Substitutions in a minibinder against a glutaredoxin domain-containing protein

A leucine on a surface loop marks the binding site of this target, a glutaredoxin domain-containing protein from unclassified candidate division KSB1. The starting design, an 85-residue minibinder, lays several side chains from its β-strands against that leucine. All structures and binding effects described here are inferred by computation, not observed in experiments.

Target sequence: MTKNNSSILILRTRNCRKSNLIIRFLENYNIPHEVKSLETDPDAQKIAARLNILSSPGIVVNGQAVNPYELIENCQIKNPAETKQLLQNSLEEDE

Starting design: SPSDITAEEALEALRRMRREGVIERFQAPFGHNAMFRVILPKGEGELWILFDDDGKMISRFLDEPSFFSKYFDLFLEFVRRVRRQ

Co-folded model of the target and the binder:
């Protein structure tokens, strides 16, 4: 099994500072991810409804919603090393 | 103007709509970039209202478009009622 099976999807609205922080973090650490607009993308809207995501950013890791407030505090990433591990390794422990 | 609707006004409008039985229920989380999820009666779907960092409405969508103008127009009317107080 390859170790890079994680998928990370960011659902965002425009002018969303928290979305920019997460996306910049993923880019800075070269973590593959996808970004979809909650305002215009029907797929993003359907995912938000299915997972009951009620704020931007919606952070979806291997099909599961991640609470952005566990990663961000005062417009900054709380713990970059822990955040990287959570986004990359949290789903490798089981299937 | 609809583009000037704040999350606070929208929340109060939704509370009144629920009280009058116009909608079934809603979820309105506290916080920036909130999205309000409105459950329409009789399985007519859901209306979603999206807000920016400043709490201003920036978008909305409905999973069943045929009911969009009915419920969004009702929502706007209730916002107008909130504003008249």
């Amino acid at each position: 099994m390859t170790k890079n099976n994680s998928s990370i999807l960011i659902l965002r609205t425009r002018n969303c500072r928290k979305s920019n922080l997460i996306i910049r973090f993923l880019e800075n650490y070269n973590i593959p991810h996808e970004v979809k607009s909650l305002e215009t993308d029907p797929d993003a809207q359907k995912i938000a409804a299915r997972l009951n995501i009620l704020s931007s950013p919606g952070i979806v890791v291997n099909g599961q919603a991640v609470n952005p407030y566990e990663l961000i505090e005062n417009c900054q990433i709380k713990n970059p090393a822990e955040t990287k591990q959570l986004l990359q390794n949290s789903l490798e422990e089981d299937e | 103007s609809p583009s000037d609707i704040t999350a606070e006004e929208a929340l109060e409008a939704l509370r009144r709509m629920r009280r009058e039985g116009v909608i079934e229920r809603f979820q309105a989380p506290f916080g920036h970039n909130a999205m309000f999820r409105v459950i329409l009666p009789k399985g007519e779907g859901e209306l979603w209202i999206l807000f920016d960092d400043d709490g201003k409405m920036i978008s909305r969508f409905l999973d069943e478009p045929s009911f969009f103008s009915k419920y969004f127009d009702l929502f706007l009317e209730f916002v107008r009622r909130v504003r008249r107080q």

Each step alters the best design so far and is compared with it. Substituted residues always belong to the binder, and the residues they touch belong to the target.

Step 1. The binder receives glutamate in place of Gln27, tyrosine in place of Pro29 and valine in place of Ala34. Gln27 and Pro29, on the first strand, rest against target Leu54, while Ala34 grazes Leu54 and Ser55. Predicted binding is far weaker, with no reliable complex. Added charge and bulk beside the leucine may both be unwelcome.

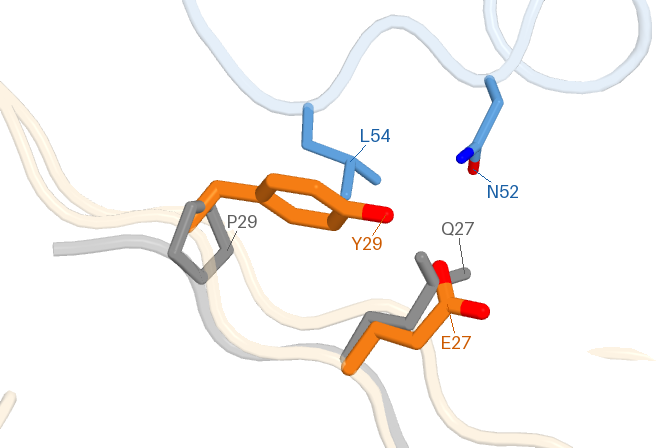
Tyr29 and Glu27 are overlaid on the earlier pose by target Asn52 and Leu54, with old side chains gray, new ones orange and target residues blue. Throughout, dashed lines are the polar contacts of just the one model drawn; a bond that most other predictions lack is treated as absent in the text.

Step 2. This variant has lysine in place of Asn33, arginine in place of Leu50 and valine in place of Ile58. Loop residue Asn33 touches Cys16 and hydrogen-bonds to Lys18 and Ser56; Leu50 meets Leu38 and Glu39, and Ile58 meets Thr13 and Glu39. Predicted binding weakens sharply, and the binder's placement becomes uncertain. Lys33 might repel target Lys18.

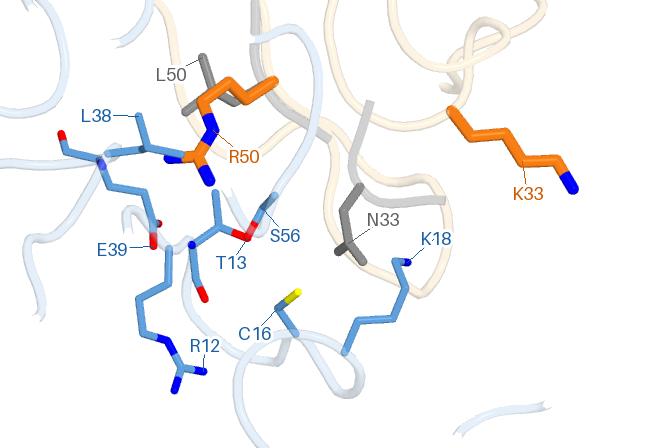
Lys33 and Arg50 are overlaid on the earlier pose near target Lys18, Leu38 and Glu39.

Step 3. The substitutions are isoleucine in place of Gln27, threonine in place of Asn33 and asparagine in place of Arg37. The first two hold the contacts just described; Arg37, on the second strand, touches Leu54 and hydrogen-bonds to Asn52 and the Ala49 backbone. The result is much weaker predicted binding and no dependable pose. Asparagine probably lacks arginine's reach.

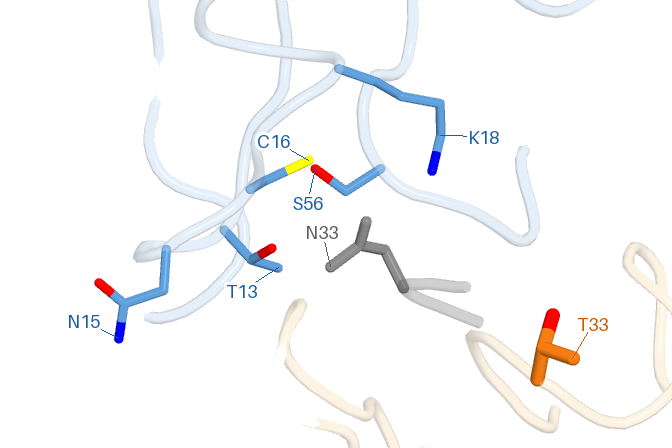
Thr33 is overlaid on the earlier pose near target Cys16, Lys18 and Ser56.

Step 4. The binder takes serine in place of Pro29, aspartate in place of His32 and tryptophan in place of Arg60. Pro29 rests on Leu54, His32 only brushes Lys18, Ser55 and Tyr69, and Arg60 has no lasting partner. Predicted binding is stronger, and all three are carried forward. Ser29 hydrogen-bonds to the Leu54 backbone, Asp32 forms a salt bridge with Lys18 and a backbone hydrogen bond to Tyr69, and Trp60 covers Leu38, Glu39 and Gln45. Charge pairing and broader burial plausibly outweigh what binder Asn33 loses at Cys16 and Ser56, though no single substitution can be credited.

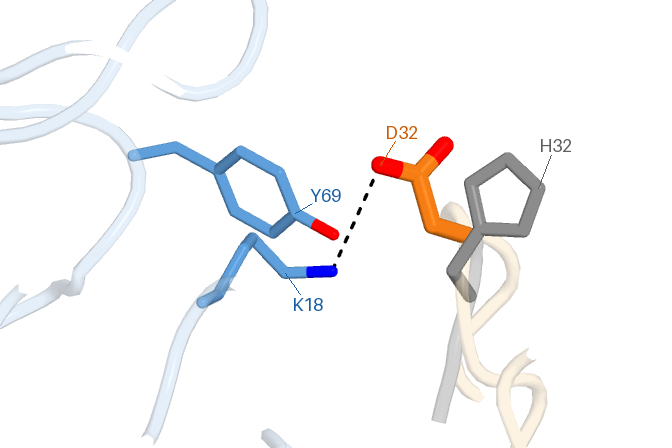
Aspartate in place of His32 is shown with target Lys18 and Tyr69.

Step 5. Next come phenylalanine in place of Met35, glutamine in place of Glu46 and serine in place of Asp53. Met35 lies against Leu54 and Ser55, Glu46 skims Ala49, and Asp53 nestles against Asn15 and Cys16, hydrogen-bonding to the Asn15 and Arg17 backbones. Predicted binding is far weaker, without a settled pose. A rigid ring may fit poorly where flexible methionine sits, and serine gives up a charge suited to the basic Arg17 region.

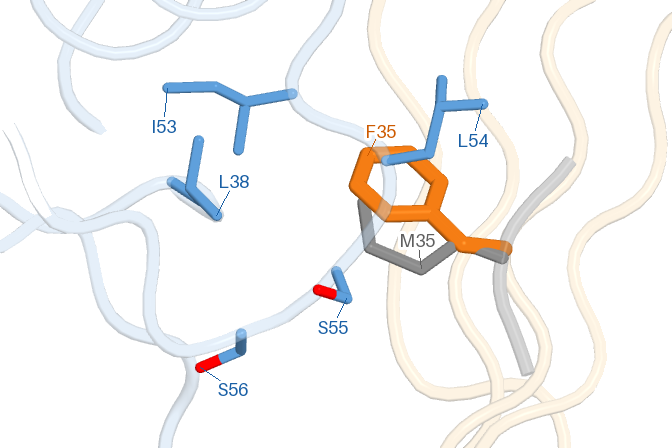
Phenylalanine in place of Met35 is shown with target Leu38, Leu54 and Ser55.

Step 6. The design gets glutamine in place of Asn33, which hydrogen-bonds to Lys18, and valine in place of Arg37, which engages Ala49, Asn52 and Leu54. Much weaker binding is predicted, and no trustworthy arrangement emerges. Valine's side chain cannot supply arginine's hydrogen bonds, a possible cause.

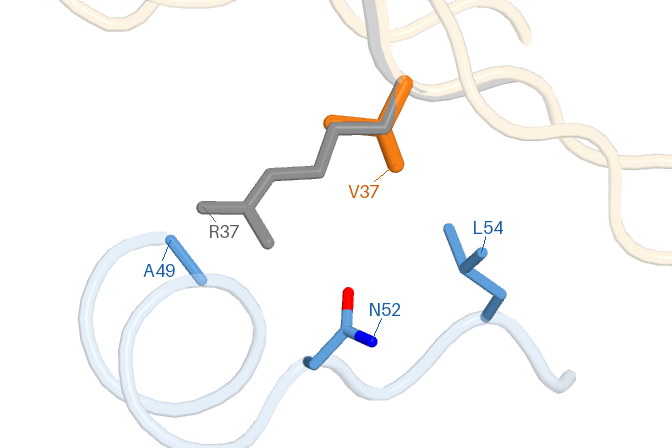
Val37 is overlaid on the earlier pose near target Ala49, Asn52 and Leu54.

Step 7. The fourth strand receives asparagine in place of Trp60, asparagine in place of Phe61 and glutamine in place of Leu62. Trp60 covers Leu38, Glu39 and Gln45, Phe61 grazes Gln45, and Leu62 lies against Gln45 and Lys46. Predicted binding becomes far weaker, and the binder shifts. Asn60 hardly reaches Glu39 and Thr40, Asn61 finds no steady partner, and Gln62 hydrogen-bonds to the Thr40 backbone. That bond apparently cannot compensate for the lost nonpolar surface.

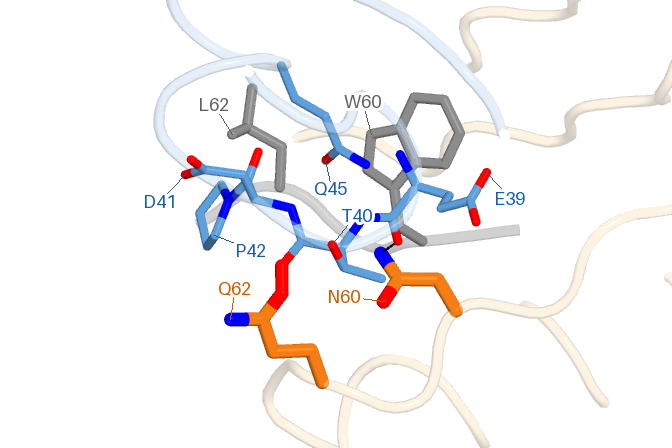
Asn60 and Gln62 are shown near target Glu39, Thr40 and Gln45, with the old binder overlaid on the new pose.

Step 8. This step puts tryptophan in place of Met35, glutamine in place of Leu50 and aspartate in place of Trp60. The old residues touch Leu54 and Ser55, Thr13, and the Leu38 patch, respectively. Predicted binding is much weaker, with the docking unresolved. Trp35 may crowd the Leu54 loop, while Asp60 would bring like charge toward target Glu39.

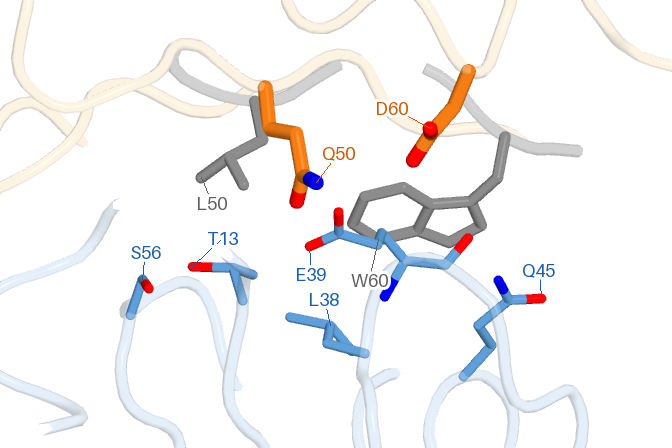
Asp60 and Gln50 are overlaid on the earlier pose near target Thr13, Leu38 and Glu39.

Step 9. The variant carries asparagine in place of Asp32, glutamine in place of Asp52 and phenylalanine in place of Leu62. Asp32 pairs with Lys18, Asp52 hydrogen-bonds to Asn15, and Leu62 meets Gln45 and Lys46. Predicted binding weakens greatly, leaving no credible pose. Removing two negative charges near a basic stretch of the target is a likely contributor.

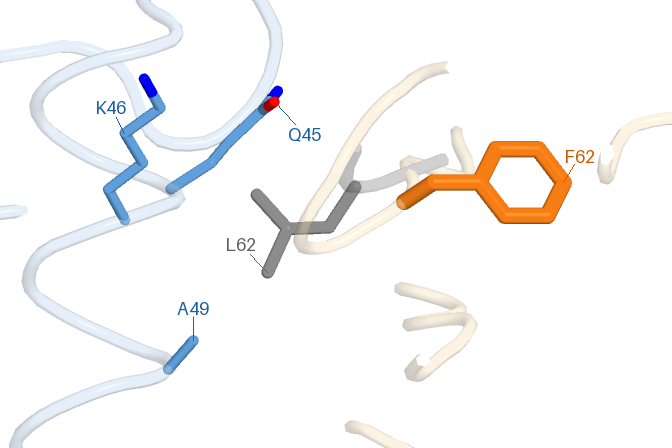
Phenylalanine in place of Leu62 is shown with target Gln45, Lys46 and Ala49.

Step 10. The binder gains aspartate in place of Ser1, at its amino terminus, and leucine in place of Met57, on the fourth strand. Neither old residue keeps contact with the target. Stronger binding is predicted, and both substitutions are retained. The new residues also stay clear, although binder Leu50 now reaches Ser56 and binder Asp53 lies against Arg17. Any effect appears indirect; the contacts do not establish its cause.

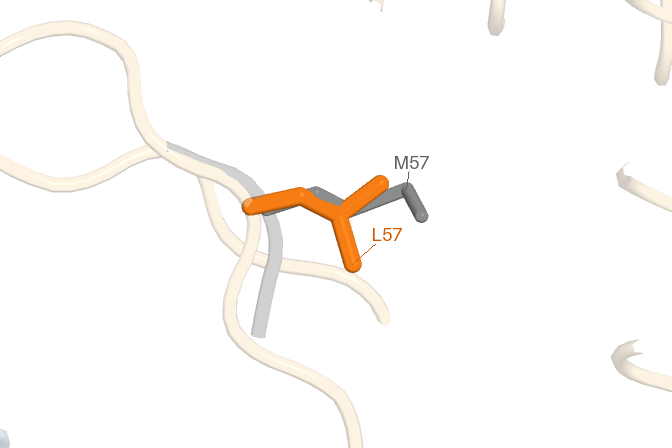
Leucine in place of Met57 is shown, with no target residue close enough to draw.

Step 11. The substitutions are proline in place of Glu46, arginine in place of Asp53 and leucine in place of Phe61. Glu46 and Phe61 lightly touch Ala49 and Gln45, respectively, and Asp53 sits against Asn15, Cys16 and Arg17. Predicted binding is far weaker, and placement is unreliable. Proline may distort the third strand, and Arg53 would face another positive charge.

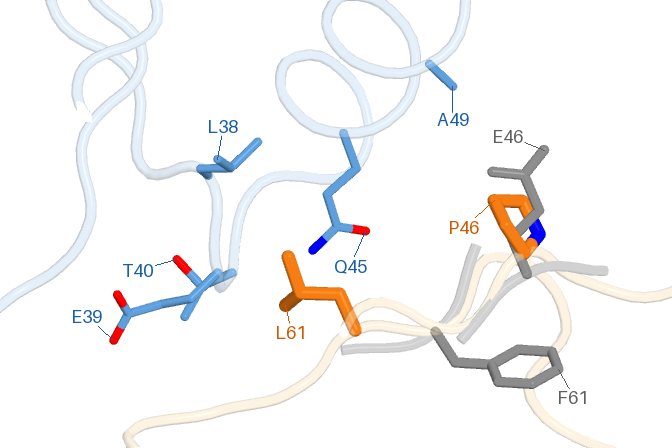
Leu61 and Pro46 are overlaid on the earlier pose near target Gln45 and Ala49.

Step 12. Here the binder has asparagine in place of Gln27, glutamate in place of Asp32 and tryptophan in place of Asn33. Gln27 touches Leu54 and now hydrogen-bonds to Asn52, Asp32 engages Lys18 and Tyr69, and Asn33 merely brushes Cys16, Ser56 and Tyr69. Predicted binding turns much weaker, with no convincing complex. The charge at position 32 survives, so altered reach or tryptophan's bulk may be responsible.

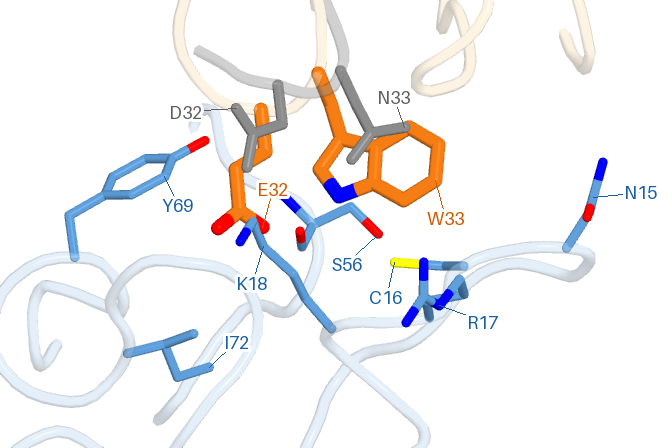
Trp33 and Glu32 are overlaid on the earlier pose near target Cys16, Lys18 and Tyr69.

Step 13. The design takes histidine in place of Gln27, the partner of Asn52 and Leu54, and glutamine in place of Glu46, which skims Ala49. Far weaker predicted binding follows, without a well-defined pose. Histidine may miss the Asn52 hydrogen bond, but Gln46, also present in step 5, could equally be responsible.

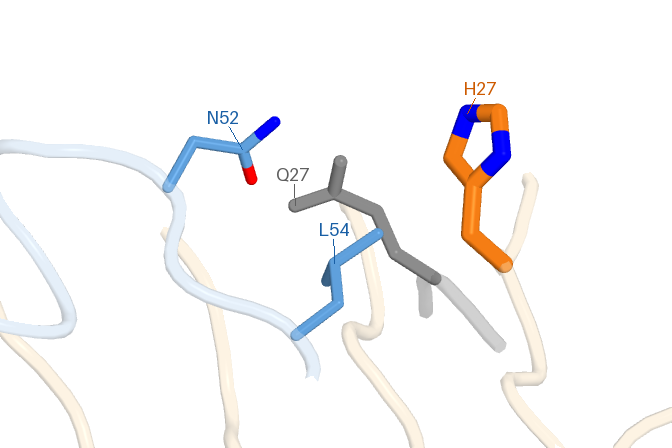
Histidine in place of Gln27 is shown with target Asn52 and Leu54.

Step 14. This variant has histidine in place of Leu50, which touches Thr13 and Ser56, and asparagine in place of Leu62, which touches Gln45 and Lys46. Predicted binding is essentially unchanged, and the variant is not adopted. His50 keeps the Thr13 contact, while Asn62 lies against Gln45 and hydrogen-bonds to its backbone. Neither position seems to require leucine.

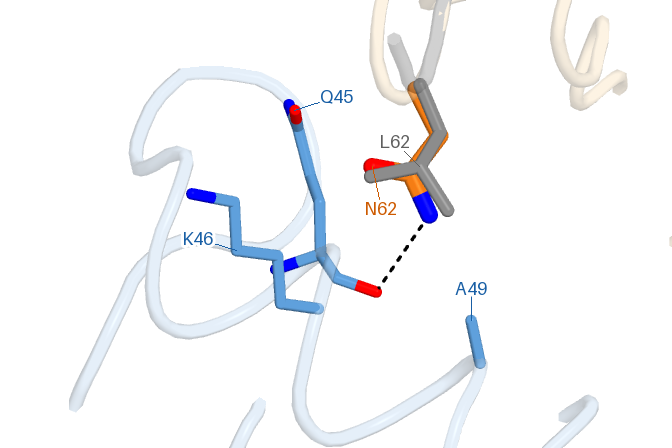
Asparagine in place of Leu62 is shown with target Gln45, Lys46 and Ala49.

Step 15. The binder receives phenylalanine in place of Leu50, beside Thr13 and Ser56, and glutamate in place of Asp53, beside Asn15, Cys16 and Arg17. Predicted binding is much weaker, and no pose is assured. The longer acid may overshoot the Arg17 backbone, or the phenyl ring may be too large.

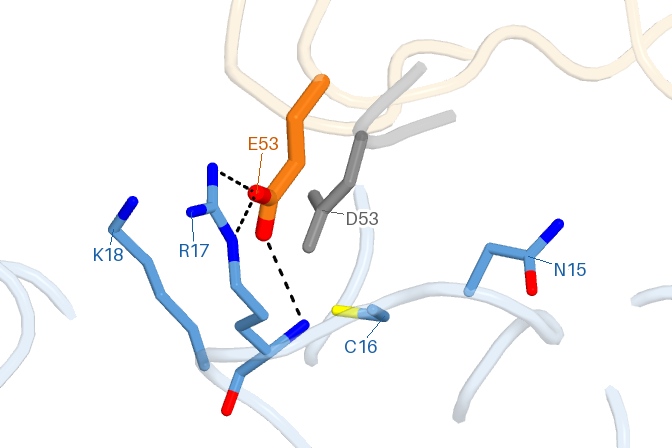
Glutamate in place of Asp53 is shown with target Asn15, Cys16, Arg17 and Lys18.

Step 16. The step introduces serine in place of Gln27, serine in place of Asn33 and leucine in place of Ile58. Gln27 engages Asn52 and Leu54, Asn33 has only glancing contacts, and Ile58 rests on Arg14 and Glu39. Predicted binding weakens markedly, and the arrangement is in doubt. Ser27 is probably too short for Asn52, and leucine may suit the strand less than β-branched isoleucine.

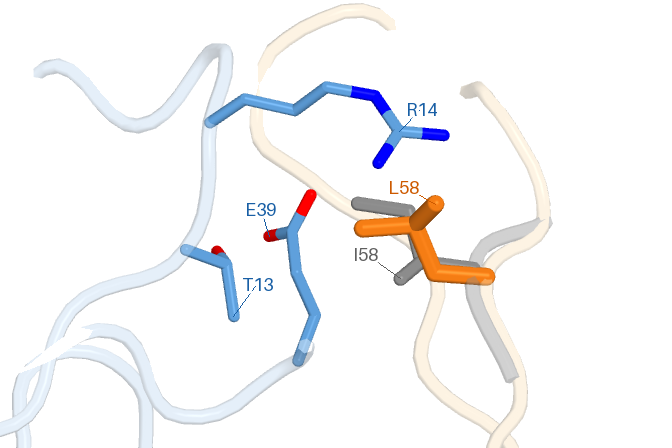
Leu58 is overlaid on the earlier pose near target Thr13, Arg14 and Glu39.

Step 17. The variant has alanine in place of Asp32, tryptophan in place of Arg37 and glutamine in place of Leu50. The old residues engage Lys18 and Tyr69; Ala49, Asn52 and Leu54; and Thr13 and Ser56, respectively. Predicted binding is far weaker, with no reliable docking. Losing both the salt bridge and arginine's hydrogen bonds could explain this.

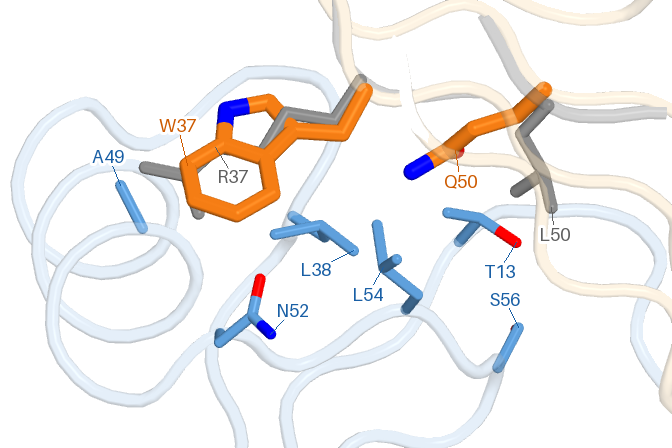
Trp37 and Gln50 are overlaid on the earlier pose near target Thr13, Asn52 and Leu54.

Step 18. The binder takes tyrosine in place of Trp48, glutamate in place of Asp53 and phenylalanine in place of Leu62. Trp48, on the third strand, spans Ala48, Ala49 and Leu54; Asp53 adjoins Asn15 through Arg17, and Leu62 meets Gln45 and Lys46. Much weaker binding is predicted, and the pose is indeterminate. Tyrosine may cover the nonpolar patch less fully, though Glu53 and Phe62 each appeared in an earlier weakened variant.

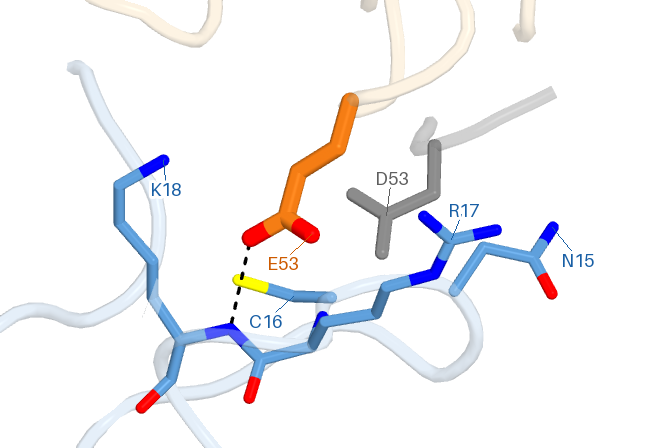
Glutamate in place of Asp53 is shown beside target Asn15, Cys16 and Arg17.

Step 19. The substitutions are valine in place of Ile5, alanine in place of Leu50 and glycine in place of Asp63. Leu50 touches Thr13 and Ser56, whereas the two loop residues have no steady target contact. Predicted binding is stronger, and all three are kept. None of the new residues holds a contact, but binder Trp60 gains Thr13 and binder Arg37 loses its hydrogen bond to the Ala49 backbone. Alanine might leave Trp60 more room, yet that contact also appeared with His50 without benefit, so the gain remains unexplained.

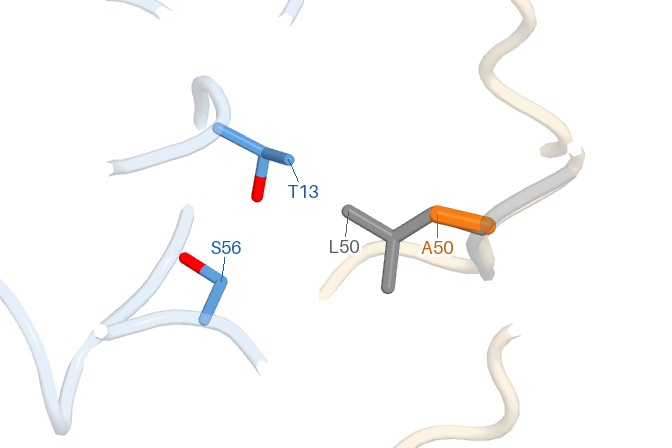
Alanine in place of Leu50 is shown with target Thr13 and Ser56.

The best design overall combines the substitutions of steps 4, 10 and 19. Its predicted binding is far stronger than that of the starting design, and its interface is modelled with confidence.

Final design: DPSDVTAEEALEALRRMRREGVIERFQASFGDNAMFRVILPKGEGELWIAFDDDGKLISWFLGEPSFFSKYFDLFLEFVRRVRRQ

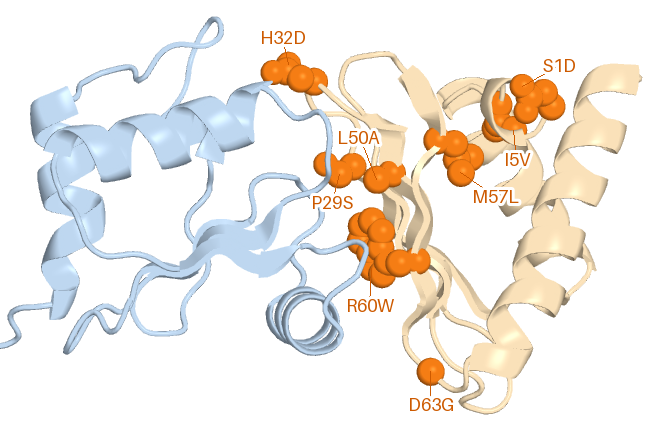
The final complex is shown with the target pale blue, the binder pale orange and side chains that differ from the start as orange spheres.

Because substitutions came in groups, preferences at single positions remain inferences. Around target Leu54, the predictions favor flexible Met35, broad Trp48 and a small hydrogen-bonding Ser29 on the binder, with the long polar side chains of Gln27 and Arg37 reaching target Asn52. The target's stretch from Asn15 to Lys18 suits short acids: binder Asp32 pairs with Lys18, and Asp52, Asp53 and Asp54 hydrogen-bond to Asn15. On the binder's fourth strand, a large aromatic at position 60 covers target Thr13, Leu38, Glu39 and Gln45, flanked by nonpolar Ile58 and Leu62. Position 50 can be small, and position 62 can be polar. The predictions argue against aromatic rings at position 35, replacing Gln27 or Arg37, neutralizing, reversing or lengthening the acids at positions 32 and 53, and small polar residues at position 60.